Side-chain replacements in a minibinder against carboxymuconolactone decarboxylase

The starting design is a 65-residue minibinder that lays two helices across the strands and loops of its target, a carboxymuconolactone decarboxylase from Pseudonocardiaceae.

Target sequence: MHNRHYAANRTLIVQCRPASAGESRMSDEMARPHERGRDTFAELVEGGKERLDHLFRASPGLAELAVGTVYGHLSHRPALDERTREAVAIAAIVAADCWESPLSVHVRTGLAAGLTPAEISEILVETAAFAGFPRAVSAVSKLPDLFAEAGSPVPPEPAPREVLLNALDHEELQGLSGYEVQVLTTGSNTAVALFREADGTLVASAQADTTGRKIKKVTVLR

Starting binder sequence: MDPNLTKKERRQVFAQGMVTSNQGNIRSYKALLAASSDPGLRRLYRERIQENKDAIVAIREFAAQ

Modelled complex:
Amino acid sequence: MHNRHYAANRTLIVQCRPASAGESRMSDEMARPHERGRDTFAELVEGGKERLDHLFRASPGLAELAVGTVYGHLSHRPALDERTREAVAIAAIVAADCWESPLSVHVRTGLAAGLTPAEISEILVETAAFAGFPRAVSAVSKLPDLFAEAGSPVPPEPAPREVLLNALDHEELQGLSGYEVQVLTTGSNTAVALFREADGTLVASAQADTTGRKIKKVTVLR
Amino acid sequence: MDPNLTKKERRQVFAQGMVTSNQGNIRSYKALLAASSDPGLRRLYRERIQENKDAIVAIREFAAQ
């Protein structure tokens, strides 16, 4: 038989000390930092449990320390608000050249804390002054994908429609500025312009790929 | 480009290239739509699909002139 359970009341009592149970039920603030950290992370990050499972499988000790410190303790300290804490985390992660998974996490939690995509982009601009351009540029290049993955709008750049309309003097578009133009936004960096006579007759169409405020490539069908 | 193509044949080759690009965009946005649960992104993806379809129709009509 199982002596741990059957051992006289005195032995069984030793194994079932109420202090452990009482601690668990009395206050969330008394929970172990790593347990509270997992709960906090799961609340802040969609898919957070799955992301943590991967790290815990690879190194449970590191995962417990990292999650417990950041989300179980630091996130509950009162001196900084959540927005400021996330801004500091993003800058430090980029400065340490750790922009892969940790940047993805903190872009998500930064947005959840109320940082906008424009503010996160600006944090990386500030970070460049102290951590150097290569690290900041690398991190900035990931932001559009990270914002999309987090379900937030892509940062405002001129829509391809606006870029195309402002570049009707482009070499390939000469002679077309006098027609009526309809512009279709076919992608994040692509647009199609349809050029028409006043009676609606199509005289040309153009497909443009854009980069920032410039046309990268345009193909015109006349 | 094949130097023996007529003007009309060249226009059709260029139009097909443009249409192929729009068809690629439609495939990409359909995949994103199927994977997304966010109502705002789903609306955006549906809009992008439709704009690519409208572009294809117009480009093909023009090339057939």

In the binder's first helix, Arg11 and Met18 rest against target Leu221, while Asn25 and Tyr29 meet target Thr186 and Gly187, respectively. The second helix hydrogen-bonds to the target's backbone through Glu51 and Asn52, and sets Ala55, Ala58 and Phe62 against largely nonpolar surface. All structures and binding outcomes here are computed, with no experiment behind them.

1. Q: Do isoleucine in place of Ala15 and glutamine in place of Tyr29 damage the interface?

A: Yes, binding is predicted to suffer, so the starting design stays. Ala15 only grazes target Leu221, and Tyr29 lies against target Gly187. The variant cannot be placed reliably on the target, leaving either added bulk or the lost ring as a possible cause.

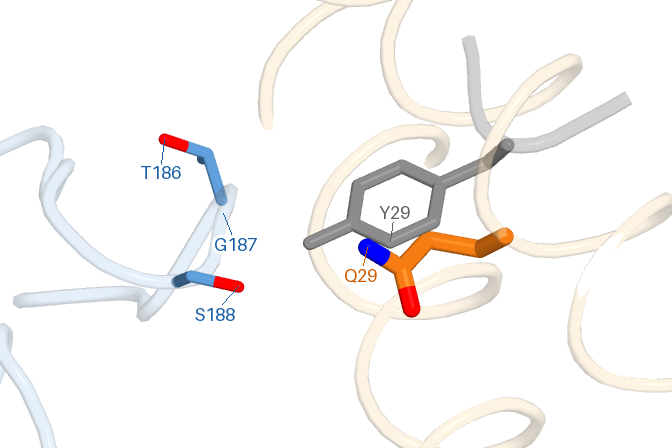
Glutamine in place of Tyr29 near target Thr186, Gly187 and Ser188, with the old side chain gray, the new one orange and target residues blue. These views use one predicted model apiece and draw its polar contacts as dashes; the text goes by what most predictions agree on, which may be fewer bonds.

2. Q: How does a variant with isoleucine in place of Arg11 and threonine in place of Asn52 fare?

A: It fares worse in the prediction and is set aside. Arg11 ordinarily touches target Leu221, and Asn52 hydrogen-bonds to the backbone of target Thr186. Threonine may be too short for that bond, but there is no dependable structure, and neither replacement is tested alone.

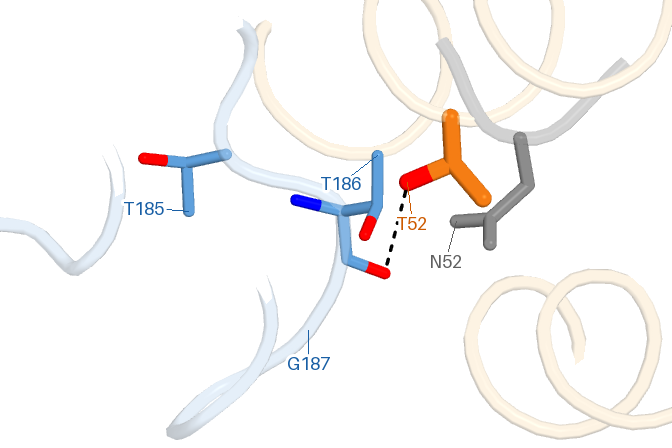
Threonine in place of Asn52, near target Thr185, Thr186 and Gly187.

3. Q: With leucine in place of Phe62, does the binder bind more or less avidly?

A: Far more avidly, by prediction, and this becomes the best design so far. Leucine keeps the contacts with target Leu202, Val203, Ala204 and Leu221, and trades Arg222 for Ser205. A smaller nonpolar side chain probably fits this patch better than a rigid ring.

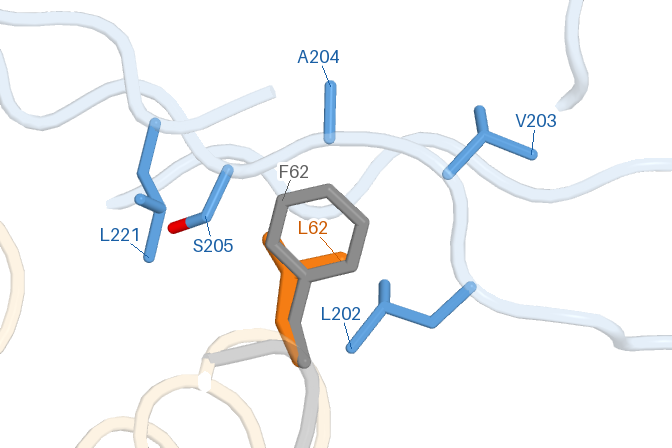
Leucine in place of Phe62 among target Leu202, Ala204, Ser205 and Leu221, with the old binder overlaid on the new pose.

4. Q: What do glutamine in place of Tyr29 and tryptophan in place of Leu62 do to affinity?

A: They lower predicted affinity sharply, and neither is kept. In the best design so far, Tyr29 touches target Gly187 and hydrogen-bonds to the backbone of Ser188, while Leu62 occupies the nonpolar patch. No convincing arrangement emerges for the variant. Tryptophan may be too large, though losing tyrosine could also matter.

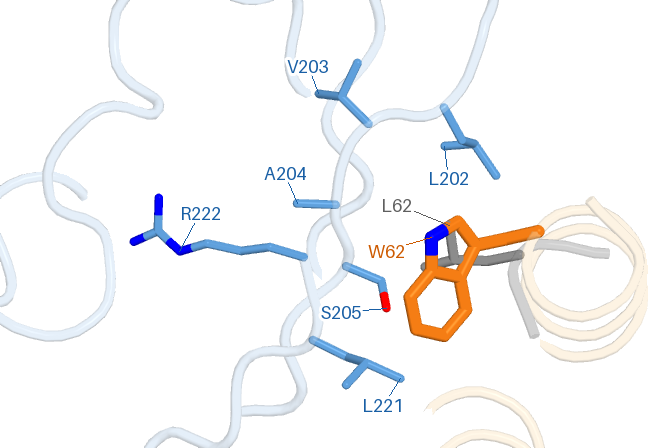
Tryptophan in place of Leu62, near target Leu202, Ala204, Leu221 and Arg222.

5. Q: Were the binder to carry glutamate in place of Leu62, how would it fare?

A: It is predicted to fare far worse, so leucine stays. Leucine's contacts around target Leu202 and Leu221 give way to an uncertain placement, probably because burying a charge among nonpolar groups is costly.

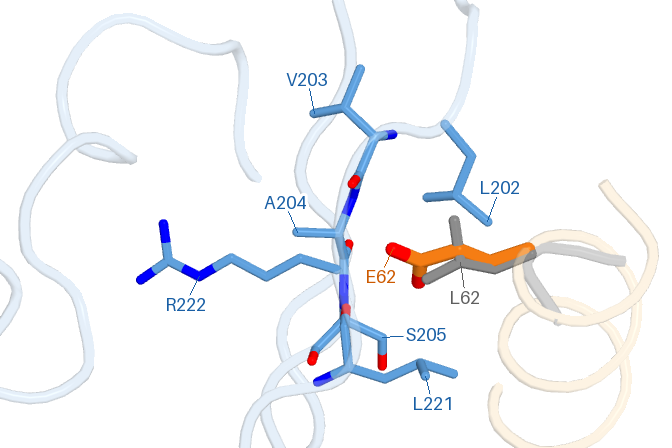
Glutamate in place of Leu62, overlaid on the earlier pose near target Leu202, Ala204 and Leu221.

6. Q: Does asparagine in place of Glu51 damage the interface?

A: No, binding is predicted to benefit, and Asn51 is carried forward. Both side chains lie against target Leu184, and both residues hydrogen-bond to the backbone of Thr185, so the contacts do not explain the gain. A short, neutral amide may be easier to bury here.

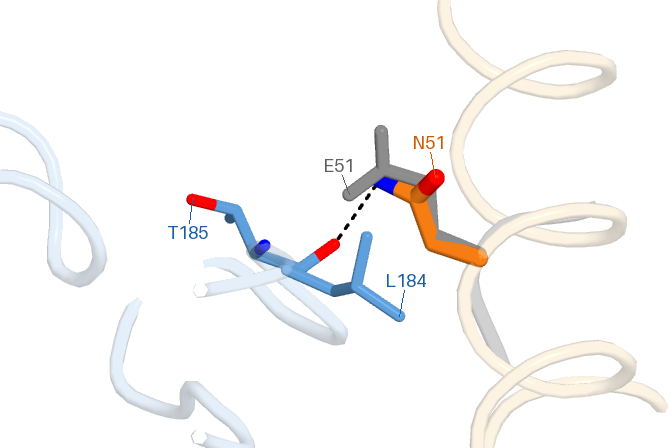
Asparagine in place of Glu51, beside target Leu184 and Thr185.

7. Q: How does isoleucine in place of Leu62 compare with the best design so far?

A: It fares about equally in the model, and leucine remains. Isoleucine loses target Val203 but keeps the other neighbours. Elsewhere, binder Arg11, Ala15 and Ala58 pick up target Arg222, Leu221 and Leu202, respectively. The patch seems to accept either medium-sized aliphatic side chain.

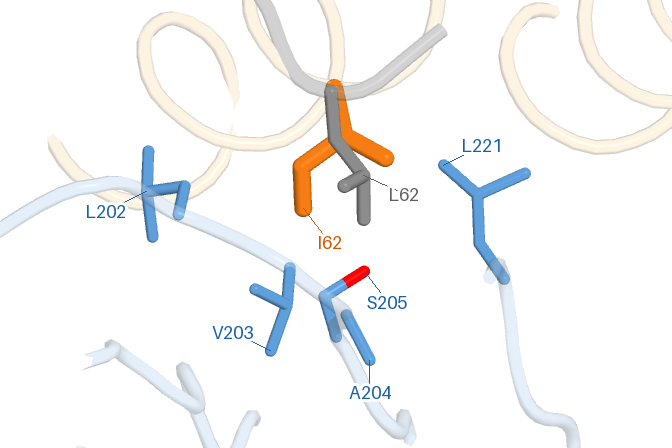
Isoleucine in place of Leu62, near target Leu202, Val203, Ala204, Ser205 and Leu221.

8. Q: With leucine in place of Arg48 and methionine in place of Glu61, is binding more or less avid?

A: Much less avid, the prediction suggests, and both are dropped. Beforehand, Arg48 leans on target Thr185 and Glu61 just brushes target Leu202. Afterward, the binder's position is unclear. Arginine's fuller contact makes its loss a plausible cause, but the effects are not separated.

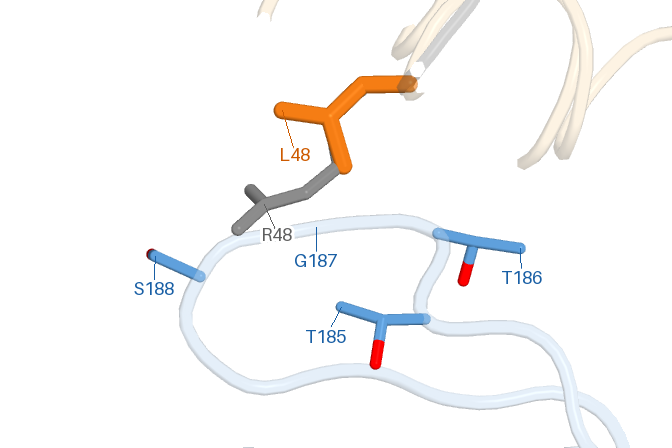
Leucine in place of Arg48, overlaid on the earlier pose near target Thr185 through Ser188.

9. Q: What does tryptophan in place of Asn51 do to affinity?

A: It lowers the computed affinity, so asparagine stays. Tryptophan touches target Leu184 and Thr185 but lacks the backbone hydrogen bond seen with asparagine and glutamate. Extra nonpolar surface apparently cannot make up for it.

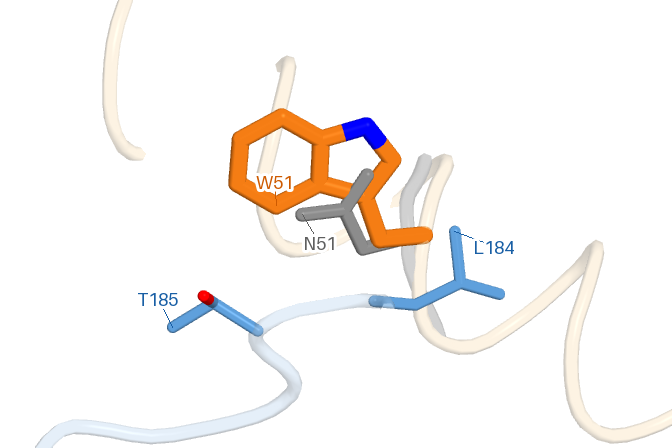
Tryptophan in place of Asn51, beside target Leu184 and Thr185.

10. Q: Were the binder to carry tyrosine in place of Asn52 and methionine in place of Ala58, how would it fare?

A: Far worse, by prediction, and neither is retained. Asn52 bonds to the backbone of target Thr186, and Ala58 sits against target Leu194. The variant has no trustworthy bound structure, and either larger side chain might crowd the helix away from the strands.

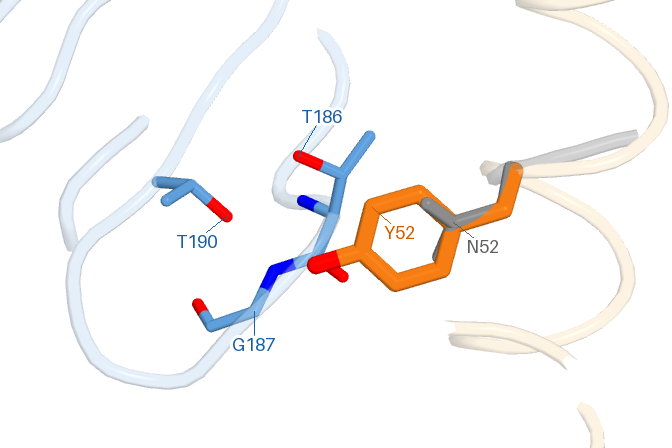
Tyrosine in place of Asn52, overlaid on the earlier pose near target Thr186, Gly187 and Thr190.

11. Q: Do histidine in place of Asn25 and isoleucine in place of Ala55 damage the interface?

A: No, binding is expected to hold, though the pair is not adopted. Histidine preserves the backbone bond to target Thr186 and adds packing against Thr186, Gly187 and Thr190. Isoleucine reaches beyond target Val192 to Leu184 and Leu194. Binder Asn22 loses its hydrogen bond to target Gln207, perhaps offsetting these additions.

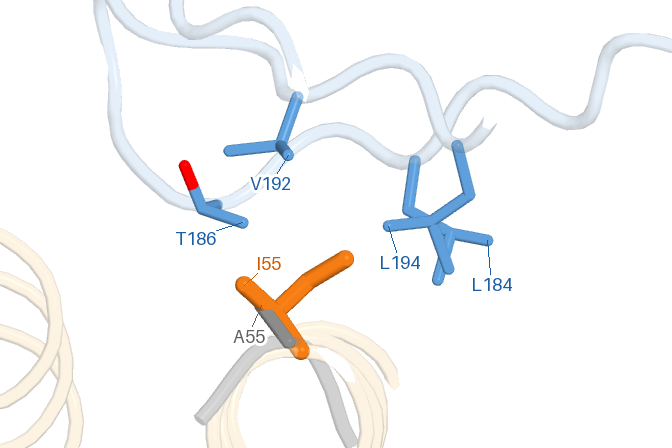
Isoleucine in place of Ala55, near target Leu184, Thr186, Val192 and Leu194.

12. Q: How does the variant with threonine in place of Ile59 fare?

A: It is predicted to fare about equally, and isoleucine stays. Both residues merely skim target Ser205 and Leu221, which may explain the tolerance. The bond from binder Asn22 to target Gln207 disappears without evident cost.

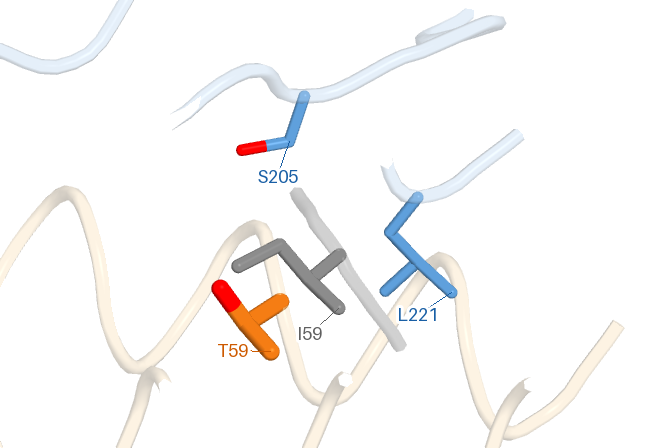
Threonine in place of Ile59, near target Ser205 and Leu221.

13. Q: With isoleucine in place of Phe14 and serine in place of Glu47, is binding more or less avid?

A: More avid, as modelled, and both join the best design so far. Isoleucine settles against target Leu221, whereas phenylalanine scarcely reaches it or Val220. Position 47 has no consistent target contact either way. Closer nonpolar packing may help, but neither replacement can be credited alone.

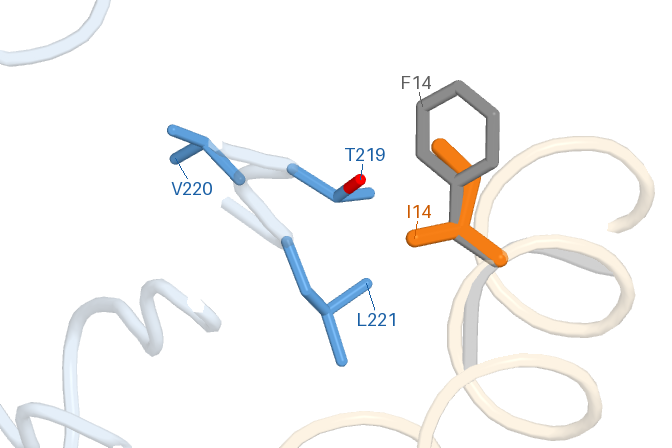
Isoleucine in place of Phe14 near target Thr219, Val220 and Leu221, with the old binder overlaid on the new pose.

14. Q: What does aspartate in place of Met18 do to affinity?

A: It leaves predicted affinity about unchanged, and methionine is kept. Methionine spans target Gln207, Thr219, Val220 and Leu221. Aspartate still touches Gln207, bonds to it through the binder's backbone, and hydrogen-bonds to Thr219, while binder Ser21 loses its bond to Gln207. Polar contacts seem to compensate for the lost packing.

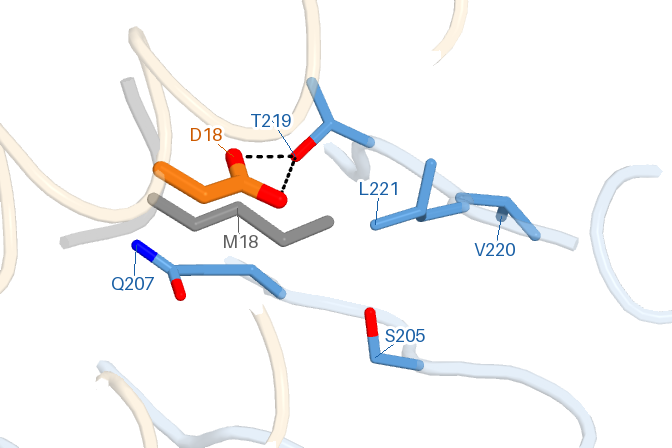
Aspartate in place of Met18, near target Gln207, Thr219, Val220 and Leu221.

15. Q: Were the binder to carry methionine in place of Ala58 and serine in place of Ile59, how would it fare?

A: It is expected to fare far worse, and both are discarded. Position 58 loses target Leu194, and position 59 loses its faint contact with Ser205 and Leu221. The binder shifts, and Tyr29 no longer bonds to the backbone of target Ser188. Methionine may be too bulky, although serine could contribute.

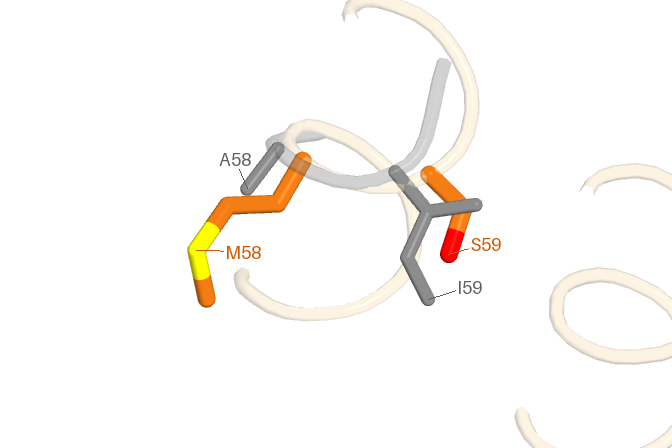
Methionine in place of Ala58 and serine in place of Ile59, with the old binder overlaid on the new pose and no target residue near enough to draw.

16. Q: Do lysine in place of Ile14 and leucine in place of Arg48 damage the interface?

A: Yes, predicted binding suffers greatly, and neither is kept. Ile14 and Arg48 ordinarily meet target Leu221 and Thr185, respectively, but the variant finds no reliable placement. A charge beside Leu221, the loss of arginine, or both may be responsible.

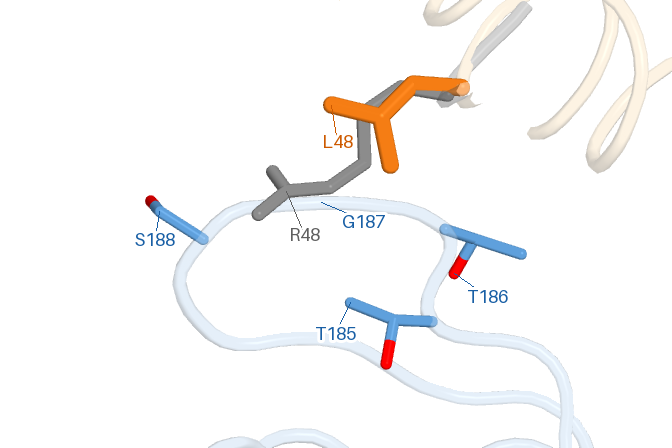
Leucine in place of Arg48, overlaid on the earlier pose near target Thr185 through Ser188.

The best design overall comes from trial 13. It carries Ile14, Ser47, Asn51 and Leu62, and its confidently predicted interface ranks far above that of the start.

Final binder sequence: MDPNLTKKERRQVIAQGMVTSNQGNIRSYKALLAASSDPGLRRLYRSRIQNNKDAIVAIRELAAQ

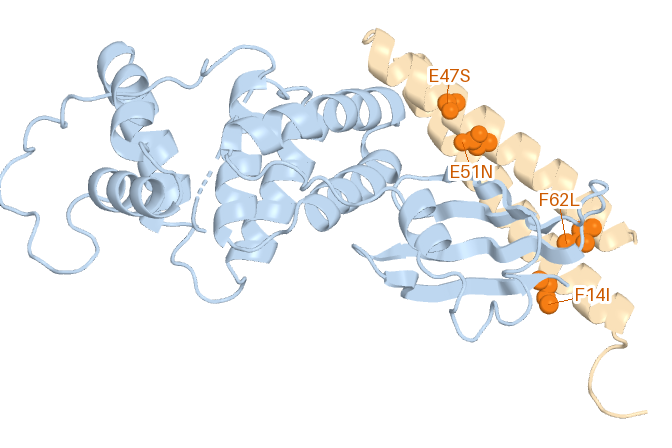
The whole final complex, with the target pale blue, the binder pale orange and side chains that differ from the start as orange spheres.

The predictions favor a binder that combines compact nonpolar packing with hydrogen bonds to the target's backbone. Binder position 62 does best with leucine or isoleucine against target Leu202, Ala204 and Leu221, and much less well with phenylalanine or glutamate. Position 51 prefers asparagine to glutamate or tryptophan for meeting target Thr185, while binder Asn25, Asn52 and Tyr29 bond to the neighbouring backbone. Ile14, against target Leu221, is favored together with Ser47.

Positions 18 and 59 tolerate the polar replacements tried, and extra contacts at 25 and 55 bring no predicted gain. Enlarging Ala58 or replacing Tyr29, Arg48 or Asn52 looks best avoided, although each of those cautions rests on paired replacements.